# Supplementary Note: An Antibody Fv on the PUA Domain of NIP7

## The target surface and the starting Fv

The most distinctive residue of this site is a histidine, held in a loop between a helix and a greasy patch that includes leucine, methionine and phenylalanine. It belongs to the PUA domain of the rat 60S ribosome subunit biogenesis protein NIP7 homolog, a protein that takes part in assembling the large ribosomal subunit. The binder was an antibody Fv, with a heavy chain (HC) and a light chain (LC). Everything reported here, structures and outcomes alike, was computed, and nothing was measured.

Target domain: KYKVWIKPGAEQSFLYGNHVLKSGLGRITENTSQYQGVVVYSMADVPLGFGVAAKSTQDCRKVDPMAIVVFHQADIG

Starting Fv, heavy then light variable domain: VH: QVQLQQSGAELVKPGASVKLSCKASGYTFTADLMYWVKQRPGQGLEWIGEIIPLFDKTNFNEKFKSKATLTVDKSSSTAYMQLSSLTSEDSAVYYCTRGELLDYWGQGTLVTVSA VL: DIQMTQSPASLSVSVGETVTITCRASENISDYLAWYQQKQGKSPQLLVYAADSLRDGVPSRFSGSGSGTQYSLKINSLQSEDFGSYYCQHNLKKPGTFGGGTKLEIK

Here is the predicted structure of the unmutated complex.
């Protein structure tokens, strides 16, 4: 299962339907491909919703803080 | 280098339509989103809408829903905005800009609506 | 929609002075606030994101601050290239609305 964990500062934005930026990325599962469906979690392992990886795991390490890393699809809010 | 190159100035008549283009380079076009922003002379900035090229999915400011149509051509990494039923209120500079933070902006396209 | 009230609308200042521009949101925007600079005849450029994070390449004389509904952009020791218009924008939820702008003019 492919997962993304986002930082506390990004949670409210995600729950409003915004996409996840690199600056809000906490963790991502290894070998997540670009455009892969992911489950989005808080850093406290609370599920927040679903998204699509905009970047692969490898690319997430290289992009600038303002780049989108996950496109929002759905959330619990 | 991320660049957004917009089409040239347009002089058009009331009631016509115009299609503006924004060619993106320096990043993966489908891995981000494109915003469109309106600025009338001496006035502030207004968000028109956005498109996510990967999904061909749009979201509009309600004020512009019936005025603007957003499309993309993924093969040429180009975003388009069509403005319909033009009036003098549509005379403005229109910008394309990238991402949730609007970190890169095109140079703007001046649209002048005149009889 | 969240309204952004920006003040002052214009400001005449001299090189070397310190300037503060303020932005009030109609509801808590939780630091989801950006500042843009638009020089005469140019497109806007991002200066600050997340209320206080300076974009790479922006001079350190610029700083953002604030929280909740009240935010400020400060320019220390104003330089001649800083004249132009400044806009705030919230990006908490859509539509991300802009403040009305502040025109910074040479005295």
């Amino acid at each position: 299962k492919y997962k993304v964990w986002i930082k506390p500062g990004a949670e409210q934005s995600f729950l409003y339907g915004n996409h996840v930026l690199k600056s809000g990325l906490g963790r991502i599962t290894e070998n997540t491909s670009q455009y892969q469906g992911v489950v989005v979690y808080s850093m406290a392992d609370v599920p927040l919703g679903f998204g699509v990886a905009a970047k692969s795991t490898q690319d997430c390490r290289k992009v600038d803080p303002m780049a989108i890393v996950v496109f929002h699809q759905a959330d619990i809010g | 280098q991320v660049q957004l190159q917009q089409s040239g100035a347009e002089l058009v008549k009331p009631g016509a339509s115009v299609k503006l283009s924004c060619k993106a380079s320096g990043y993966t076009f489908t891995a981000d989103l494109m915003y469109w922003v309106k600025q009338r002379p001496g006035q502030g900035l207004e968000w028109i809408g956005e498109i996510i090229p990967l999904f061909d999915k749009t979201n509009f400011n309600e004020k512009f829903k019936s005025k603007a149509t957003l499309t993309v051509d993924k093969s040429s990494s180009t975003a388009y905005m069509q403005l319909s039923s033009l009036t003098s209120e549509d005379s403005a500079v229109y910008y394309c800009t990238r991402g949730e933070l609007l970190d890169y902006w095109g140079q703007g396209t001046l649209v002048t609506v005149s009889a | 929609d969240i309204q952004m009230t920006q003040s002052p609308a214009s400001l005449s200042v001299s090189v070397g002075e310190t300037v503060t521009i303020t932005c009030r949101a109609s509801e808590n925007i939780s630091d989801y606030l950006a500042w843009y600079q638009q020089k005469q005849g140019k497109s806007p450029q991002l200066l600050v994101y997340a209320a206080d994070s300076l974009r790479d390449g922006v001079p350190s004389r610029f700083s953002g601050s604030g929280s909740g509904t009240q935010y400020s952009l400060k320019i220390n020791s104003l330089q001649s290239e800083d004249f132009g218009s400044y806009y705030c924008q919230h990006n908490l939820k859509k539509p991300g609305t802009f403040g009305g702008g502040t025109k910074l003019e040479i005295k």

Numbering ran sequentially along each chain shown, not by an antibody scheme. Binder residues carry the tag HC or LC; residues without a tag belong to the target.

The histidine is H19. In the starting model, HC L33 and HC E100 lay against it, and HC E100 also hydrogen-bonded to its backbone. CDR-H2 covered F71 with HC I52, L54 and F55, while HC T30 hydrogen-bonded to Y35. HC L101 rested on L21 and M66. The light chain held the helical side, where LC Y32 hydrogen-bonded to the backbone of G9, LC S30 to Q12, and LC L92 met Q12 and Y16. Each trial below was made on the best design to that point, called the parent.

## CDR-H2 and CDR-H3 over F71, L21 and M66

Trial 1 made the edit HC I52->H in CDR-H2. With this edit, binding to the target was predicted to be far poorer, and the starting design remained the parent. HC I52 had sat against F71, a contact between two hydrophobic side chains. The model could not place H52 reliably, so its new contacts are unknown. A plausible inference is that the more polar histidine suited the phenylalanine less well than isoleucine did.

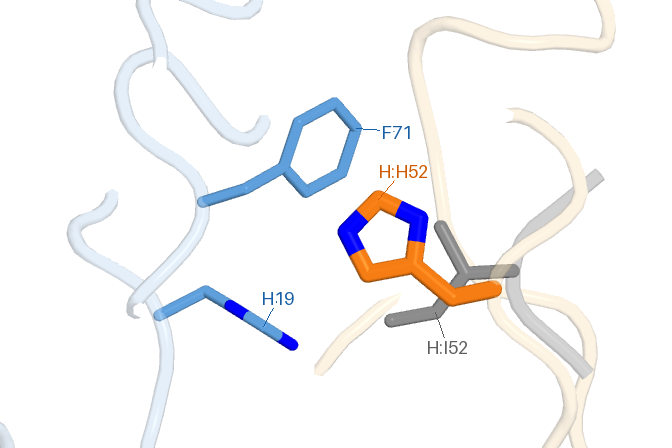
Close-up of HC I52->H, with the old side chain in gray, the new one in orange and target residues H19 and F71 in blue. The close-ups each come from a single predicted structure, whose polar contacts are dashed; a bond that most other predictions lack is treated as absent in the text.

Trial 2 made the edit HC L101->Y in CDR-H3. Relative to the parent, it was predicted to make the Fv a better binder of the target, and it was carried forward. Both leucine and tyrosine rested on L21 and M66, but tyrosine brought a larger, aromatic surface, which may have suited this hydrophobic pair. Elsewhere LC Y49 gained a contact with P65, whereas HC E100 lost its hydrogen bond and packing at H19 and HC D103 moved off M66. The predicted gain therefore came despite losses nearby.

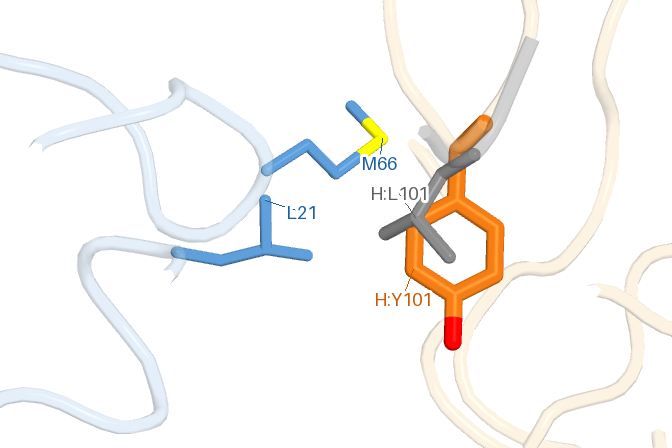
Close-up of HC L101->Y beside target residues L21 and M66.

## CDR-L1 beside G9 and S13

Trial 3 made the edit LC Y32->H in CDR-L1. Against the target, the histidine form was predicted to perform on a par with the parent, so it was not kept. LC Y32 had hydrogen-bonded to the backbone of G9 and lain against S13; H32 instead hydrogen-bonded to S13. LC L92 lost its contact with Q12, while HC D103 regained M66. Histidine is also an aromatic, polar residue, which may be why one set of contacts could stand in for the other.

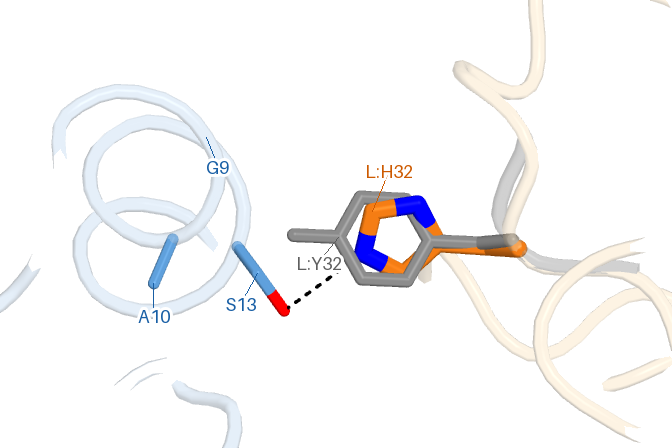
Close-up of LC Y32->H beside target residues G9, A10 and S13.

## CDR-H1 and CDR-L2, from H19 to M66

Trial 4 made the edit HC L33->A in CDR-H1. Introducing it was predicted to give tighter binding, and the design became the new parent. HC L33 had packed against I68, and A33 made only slight contact with H19, I68 and F71. In exchange, HC E50 formed a hydrogen bond to H19. The smaller alanine may have left room for that polar contact, although the model does not prove that the bond caused the gain.

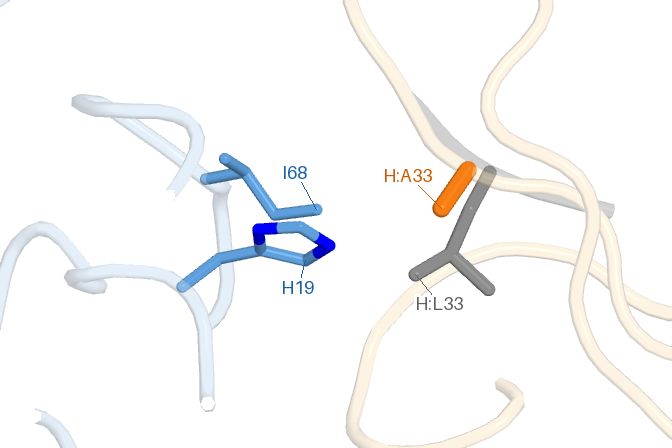
Close-up of HC L33->A beside target residues H19 and I68.

Trial 5 made the edit LC R55->G in CDR-L2. This variant was predicted to be no different from the parent in binding, and the parent stood. LC R55 had only grazed M66, and G55 had no steady contact with the target at all. HC D103 gained packing against M66 and was no longer close to the like-charged D64. With so little contact to lose, a neutral result was unsurprising.

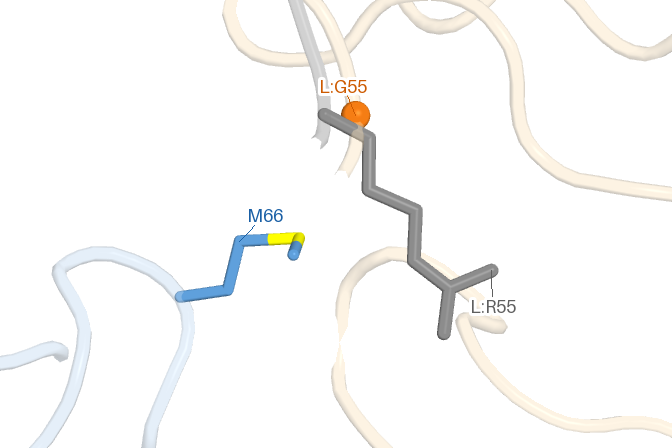
Close-up of LC R55->G beside target residue M66.

Trial 6 made the edit HC D32->S in CDR-H1. After it, the Fv was predicted to bind about as before, and the edit was not carried forward. Aspartate and serine alike made only marginal contact with I68 and F71. Serine removed a negative charge, but the charge had no evident partner on the target, which may explain why its loss went unnoticed.

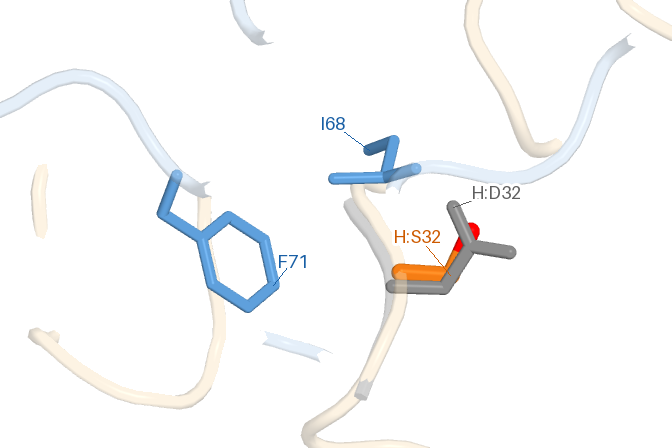
Close-up of HC D32->S beside target residues I68 and F71.

Trial 7 made the edit HC T30->V, also in CDR-H1. With it in place, binding was predicted to be poorer, and the parent was retained. HC T30 had hydrogen-bonded to the target's Y35. Valine is close to threonine in size but has no hydroxyl, and V30 merely brushed Y35 and F71. The lost hydrogen bond is the likeliest reason for the decline.

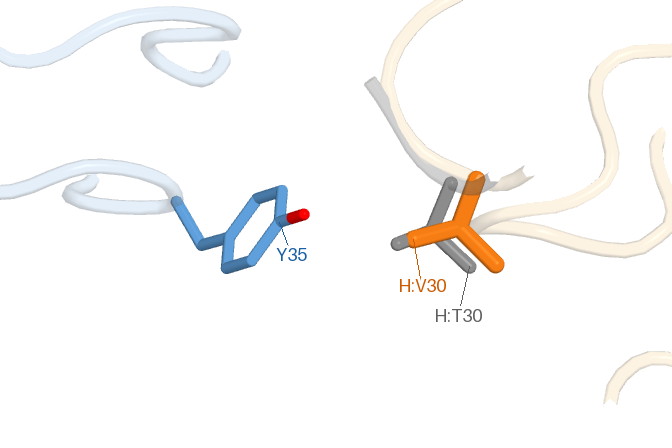
Close-up of HC T30->V beside target residue Y35.

Trial 8 made the edit HC Y35->Q, at a binder position that shares its number with the target's Y35. Relative to the parent, it was predicted to make the Fv an equivalent binder, so the parent was unchanged. HC Y35 had touched H19 only lightly, and Q35 had no steady contact with the target. The hydrogen bond from HC E50 to H19 disappeared, while LC K94 gained one to N18. That exchange may have balanced out, and it leaves the value of the HC E50 bond uncertain.

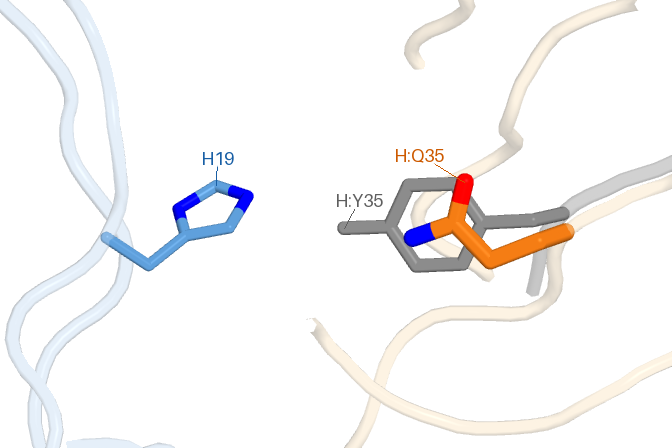
Close-up of HC Y35->Q beside target residue H19.

## CDR-H2 and CDR-L1, at opposite edges

Trial 9 made the edit HC F55->K in CDR-H2. Against the target, the lysine form was predicted to perform far worse than the parent, and it was dropped. HC F55 had covered V52, F71 and Q73, whereas K55 kept only a faint contact with V52. A positively charged side chain may have been a poor guest on this largely hydrophobic patch.

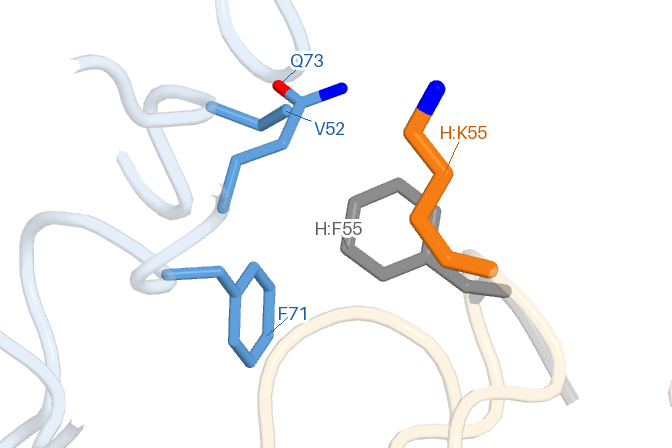
Close-up of HC F55->K beside target residues V52, F71 and Q73.

Trial 10 returned to the edit LC Y32->H, now on a parent carrying HC A33. Introducing it was predicted to leave binding steady, and it was again not adopted. H32 stayed against S13 but lost the hydrogen bond to the backbone of G9, and this time formed none to S13. HC D103 gained a contact with M66. The repeated neutral result suggests that the G9 bond was not critical in either background.

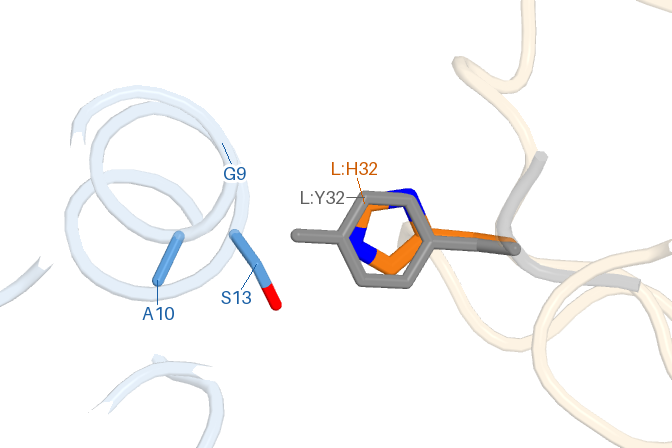
Close-up of LC Y32->H, on the parent with HC A33, beside target residues G9, A10 and S13.

## CDR-H3 beside L21

Trial 11 made the edit HC E100->Q in CDR-H3. This variant was predicted to be a stronger binder than the parent, and it was carried forward. HC E100 had packed against L21 and I68; Q100 kept L21 but gave up I68. Glutamine is nearly the same size as glutamate but carries no charge, which may have eased its place beside hydrophobic L21. Other contacts appeared as well: HC D103 met M66, and the backbones of LC N91 and LC L92 hydrogen-bonded to N18 and S13 respectively.

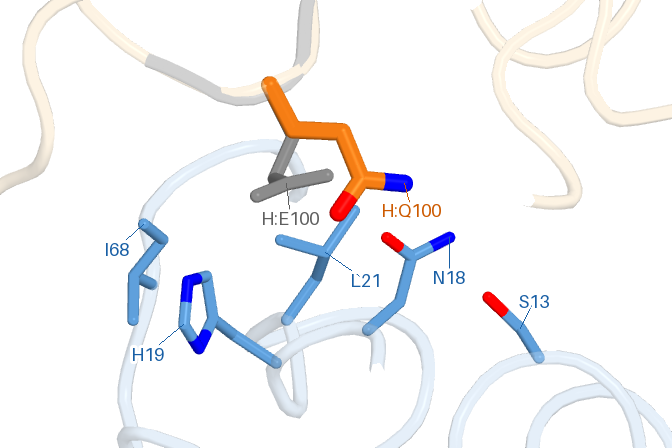
Close-up of HC E100->Q, with target residues S13, N18, H19, L21 and I68.

## CDR-H2 again, over V52, F71 and Q73

Trial 12 made the edit HC F55->D. After it, the Fv was predicted to bind much as before, and the parent stayed in place. D55 had no steady contact with the target, so all of the phenylalanine's packing was gone. The contacts do not explain why this was tolerated. They do imply that lost packing alone cannot account for the poor lysine result; the charge brought in may matter more, though the two edits were tried on different parents.

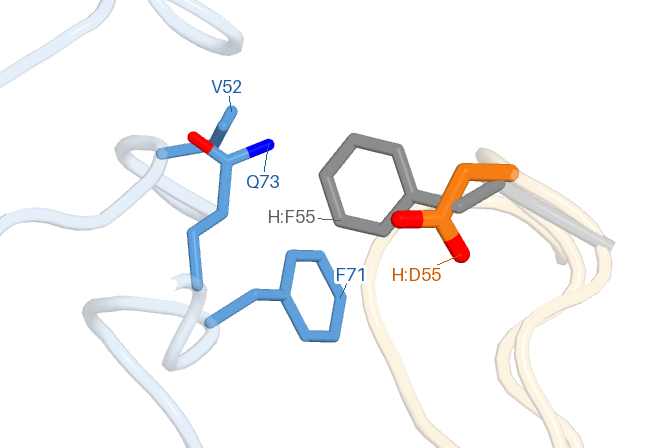
Close-up of HC F55->D beside target residues V52, F71 and Q73.

## The light-chain edge at M66

Trial 13 made the edit LC R55->N in CDR-L2. With it, binding was predicted to be comparable, and the parent was kept. Arginine and asparagine both touched M66 only slightly. LC D56 now lay near the like-charged D64, normally an unhelpful pairing, but the prediction showed no clear penalty.

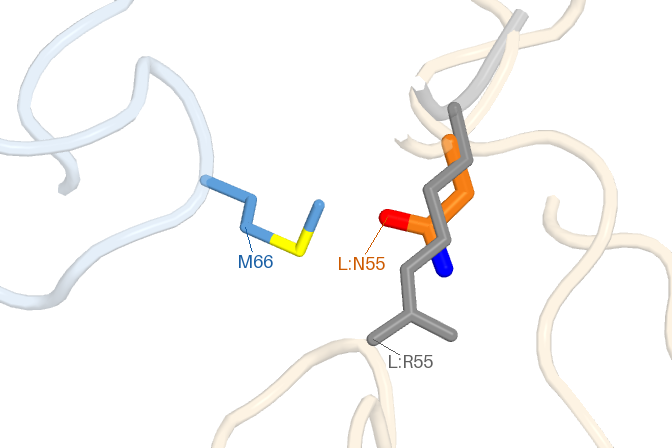
Close-up of LC R55->N beside target residue M66.

Trial 14 made the edit LC R55->I at the same position. Relative to the parent, it was predicted to make the Fv an equivalent binder, and it was not adopted. The hydrophobic isoleucine packed more firmly against M66 than arginine had, yet this brought no predicted gain. Contact at this edge seemed to count for little.

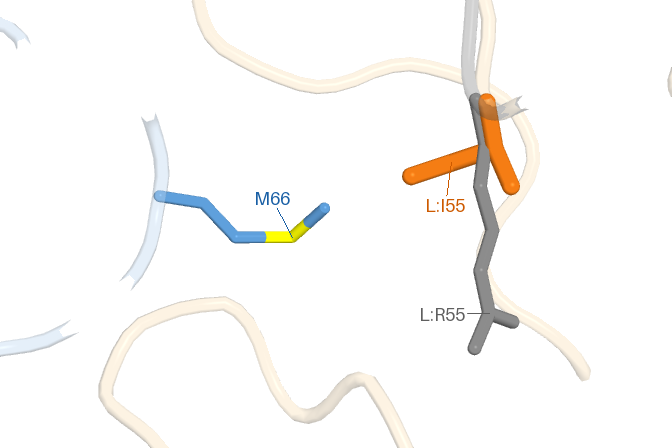
Close-up of LC R55->I beside target residue M66.

Trial 15 made the edit LC Y49->T, in the framework. Against the target, the threonine form was predicted to perform on a par with the parent, which therefore stood. T49 still rested on M66, as tyrosine had, although HC D103 and LC L46 both lost their contacts there. The retained contact may have been enough.

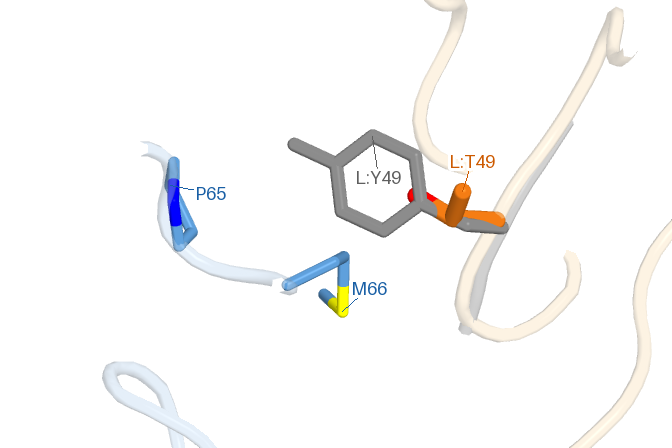
Close-up of LC Y49->T beside target residues P65 and M66.

## The final design

The overall best was the design from Trial 11, which carried HC L33->A, HC E100->Q and HC L101->Y. It was predicted to bind far better than the starting Fv. In its model, HC E50 hydrogen-bonded to H19, HC Y101 covered L21 and M66, and LC L92 lay against Q12, S13 and Y16.

Final Fv, heavy then light variable domain: VH: QVQLQQSGAELVKPGASVKLSCKASGYTFTADAMYWVKQRPGQGLEWIGEIIPLFDKTNFNEKFKSKATLTVDKSSSTAYMQLSSLTSEDSAVYYCTRGQYLDYWGQGTLVTVSA VL: DIQMTQSPASLSVSVGETVTITCRASENISDYLAWYQQKQGKSPQLLVYAADSLRDGVPSRFSGSGSGTQYSLKINSLQSEDFGSYYCQHNLKKPGTFGGGTKLEIK

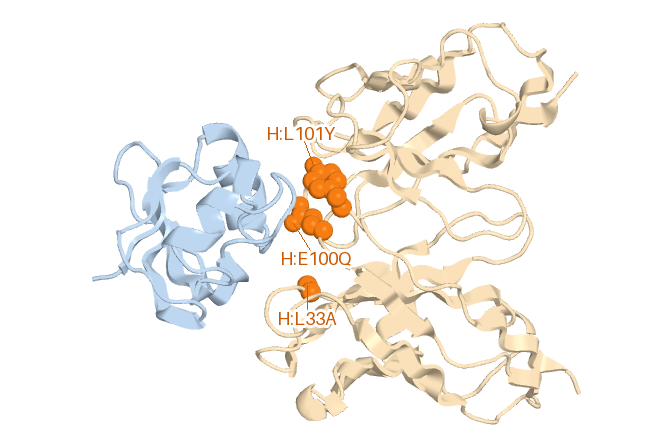
The whole final complex, with the target in pale blue, the binder in pale orange and the side chains that differ from the start as orange spheres.

## What this target wants from a binder

The predictions favored a heavy chain that matches each part of the surface in kind. Over F71, HC position 52 called for a hydrophobic side chain such as isoleucine, and histidine was best avoided. At HC position 30, threonine's hydrogen bond to Y35 appeared worth keeping. HC position 101 favored a tyrosine against L21 and M66, HC position 100 an uncharged glutamine over glutamate, and HC position 33 a small alanine near H19.

HC position 55 carries a narrower lesson: lysine should be avoided, but the neutral aspartate result means that phenylalanine was not shown to be essential. HC positions 32 and 35, and LC positions 32, 49 and 55, tolerated the edits tried, so they offer freedom for other design needs rather than an obvious route to tighter predicted binding. HC L54, LC S30 and LC L92 also contact the target in the final model, but they were never varied, and their importance remains open.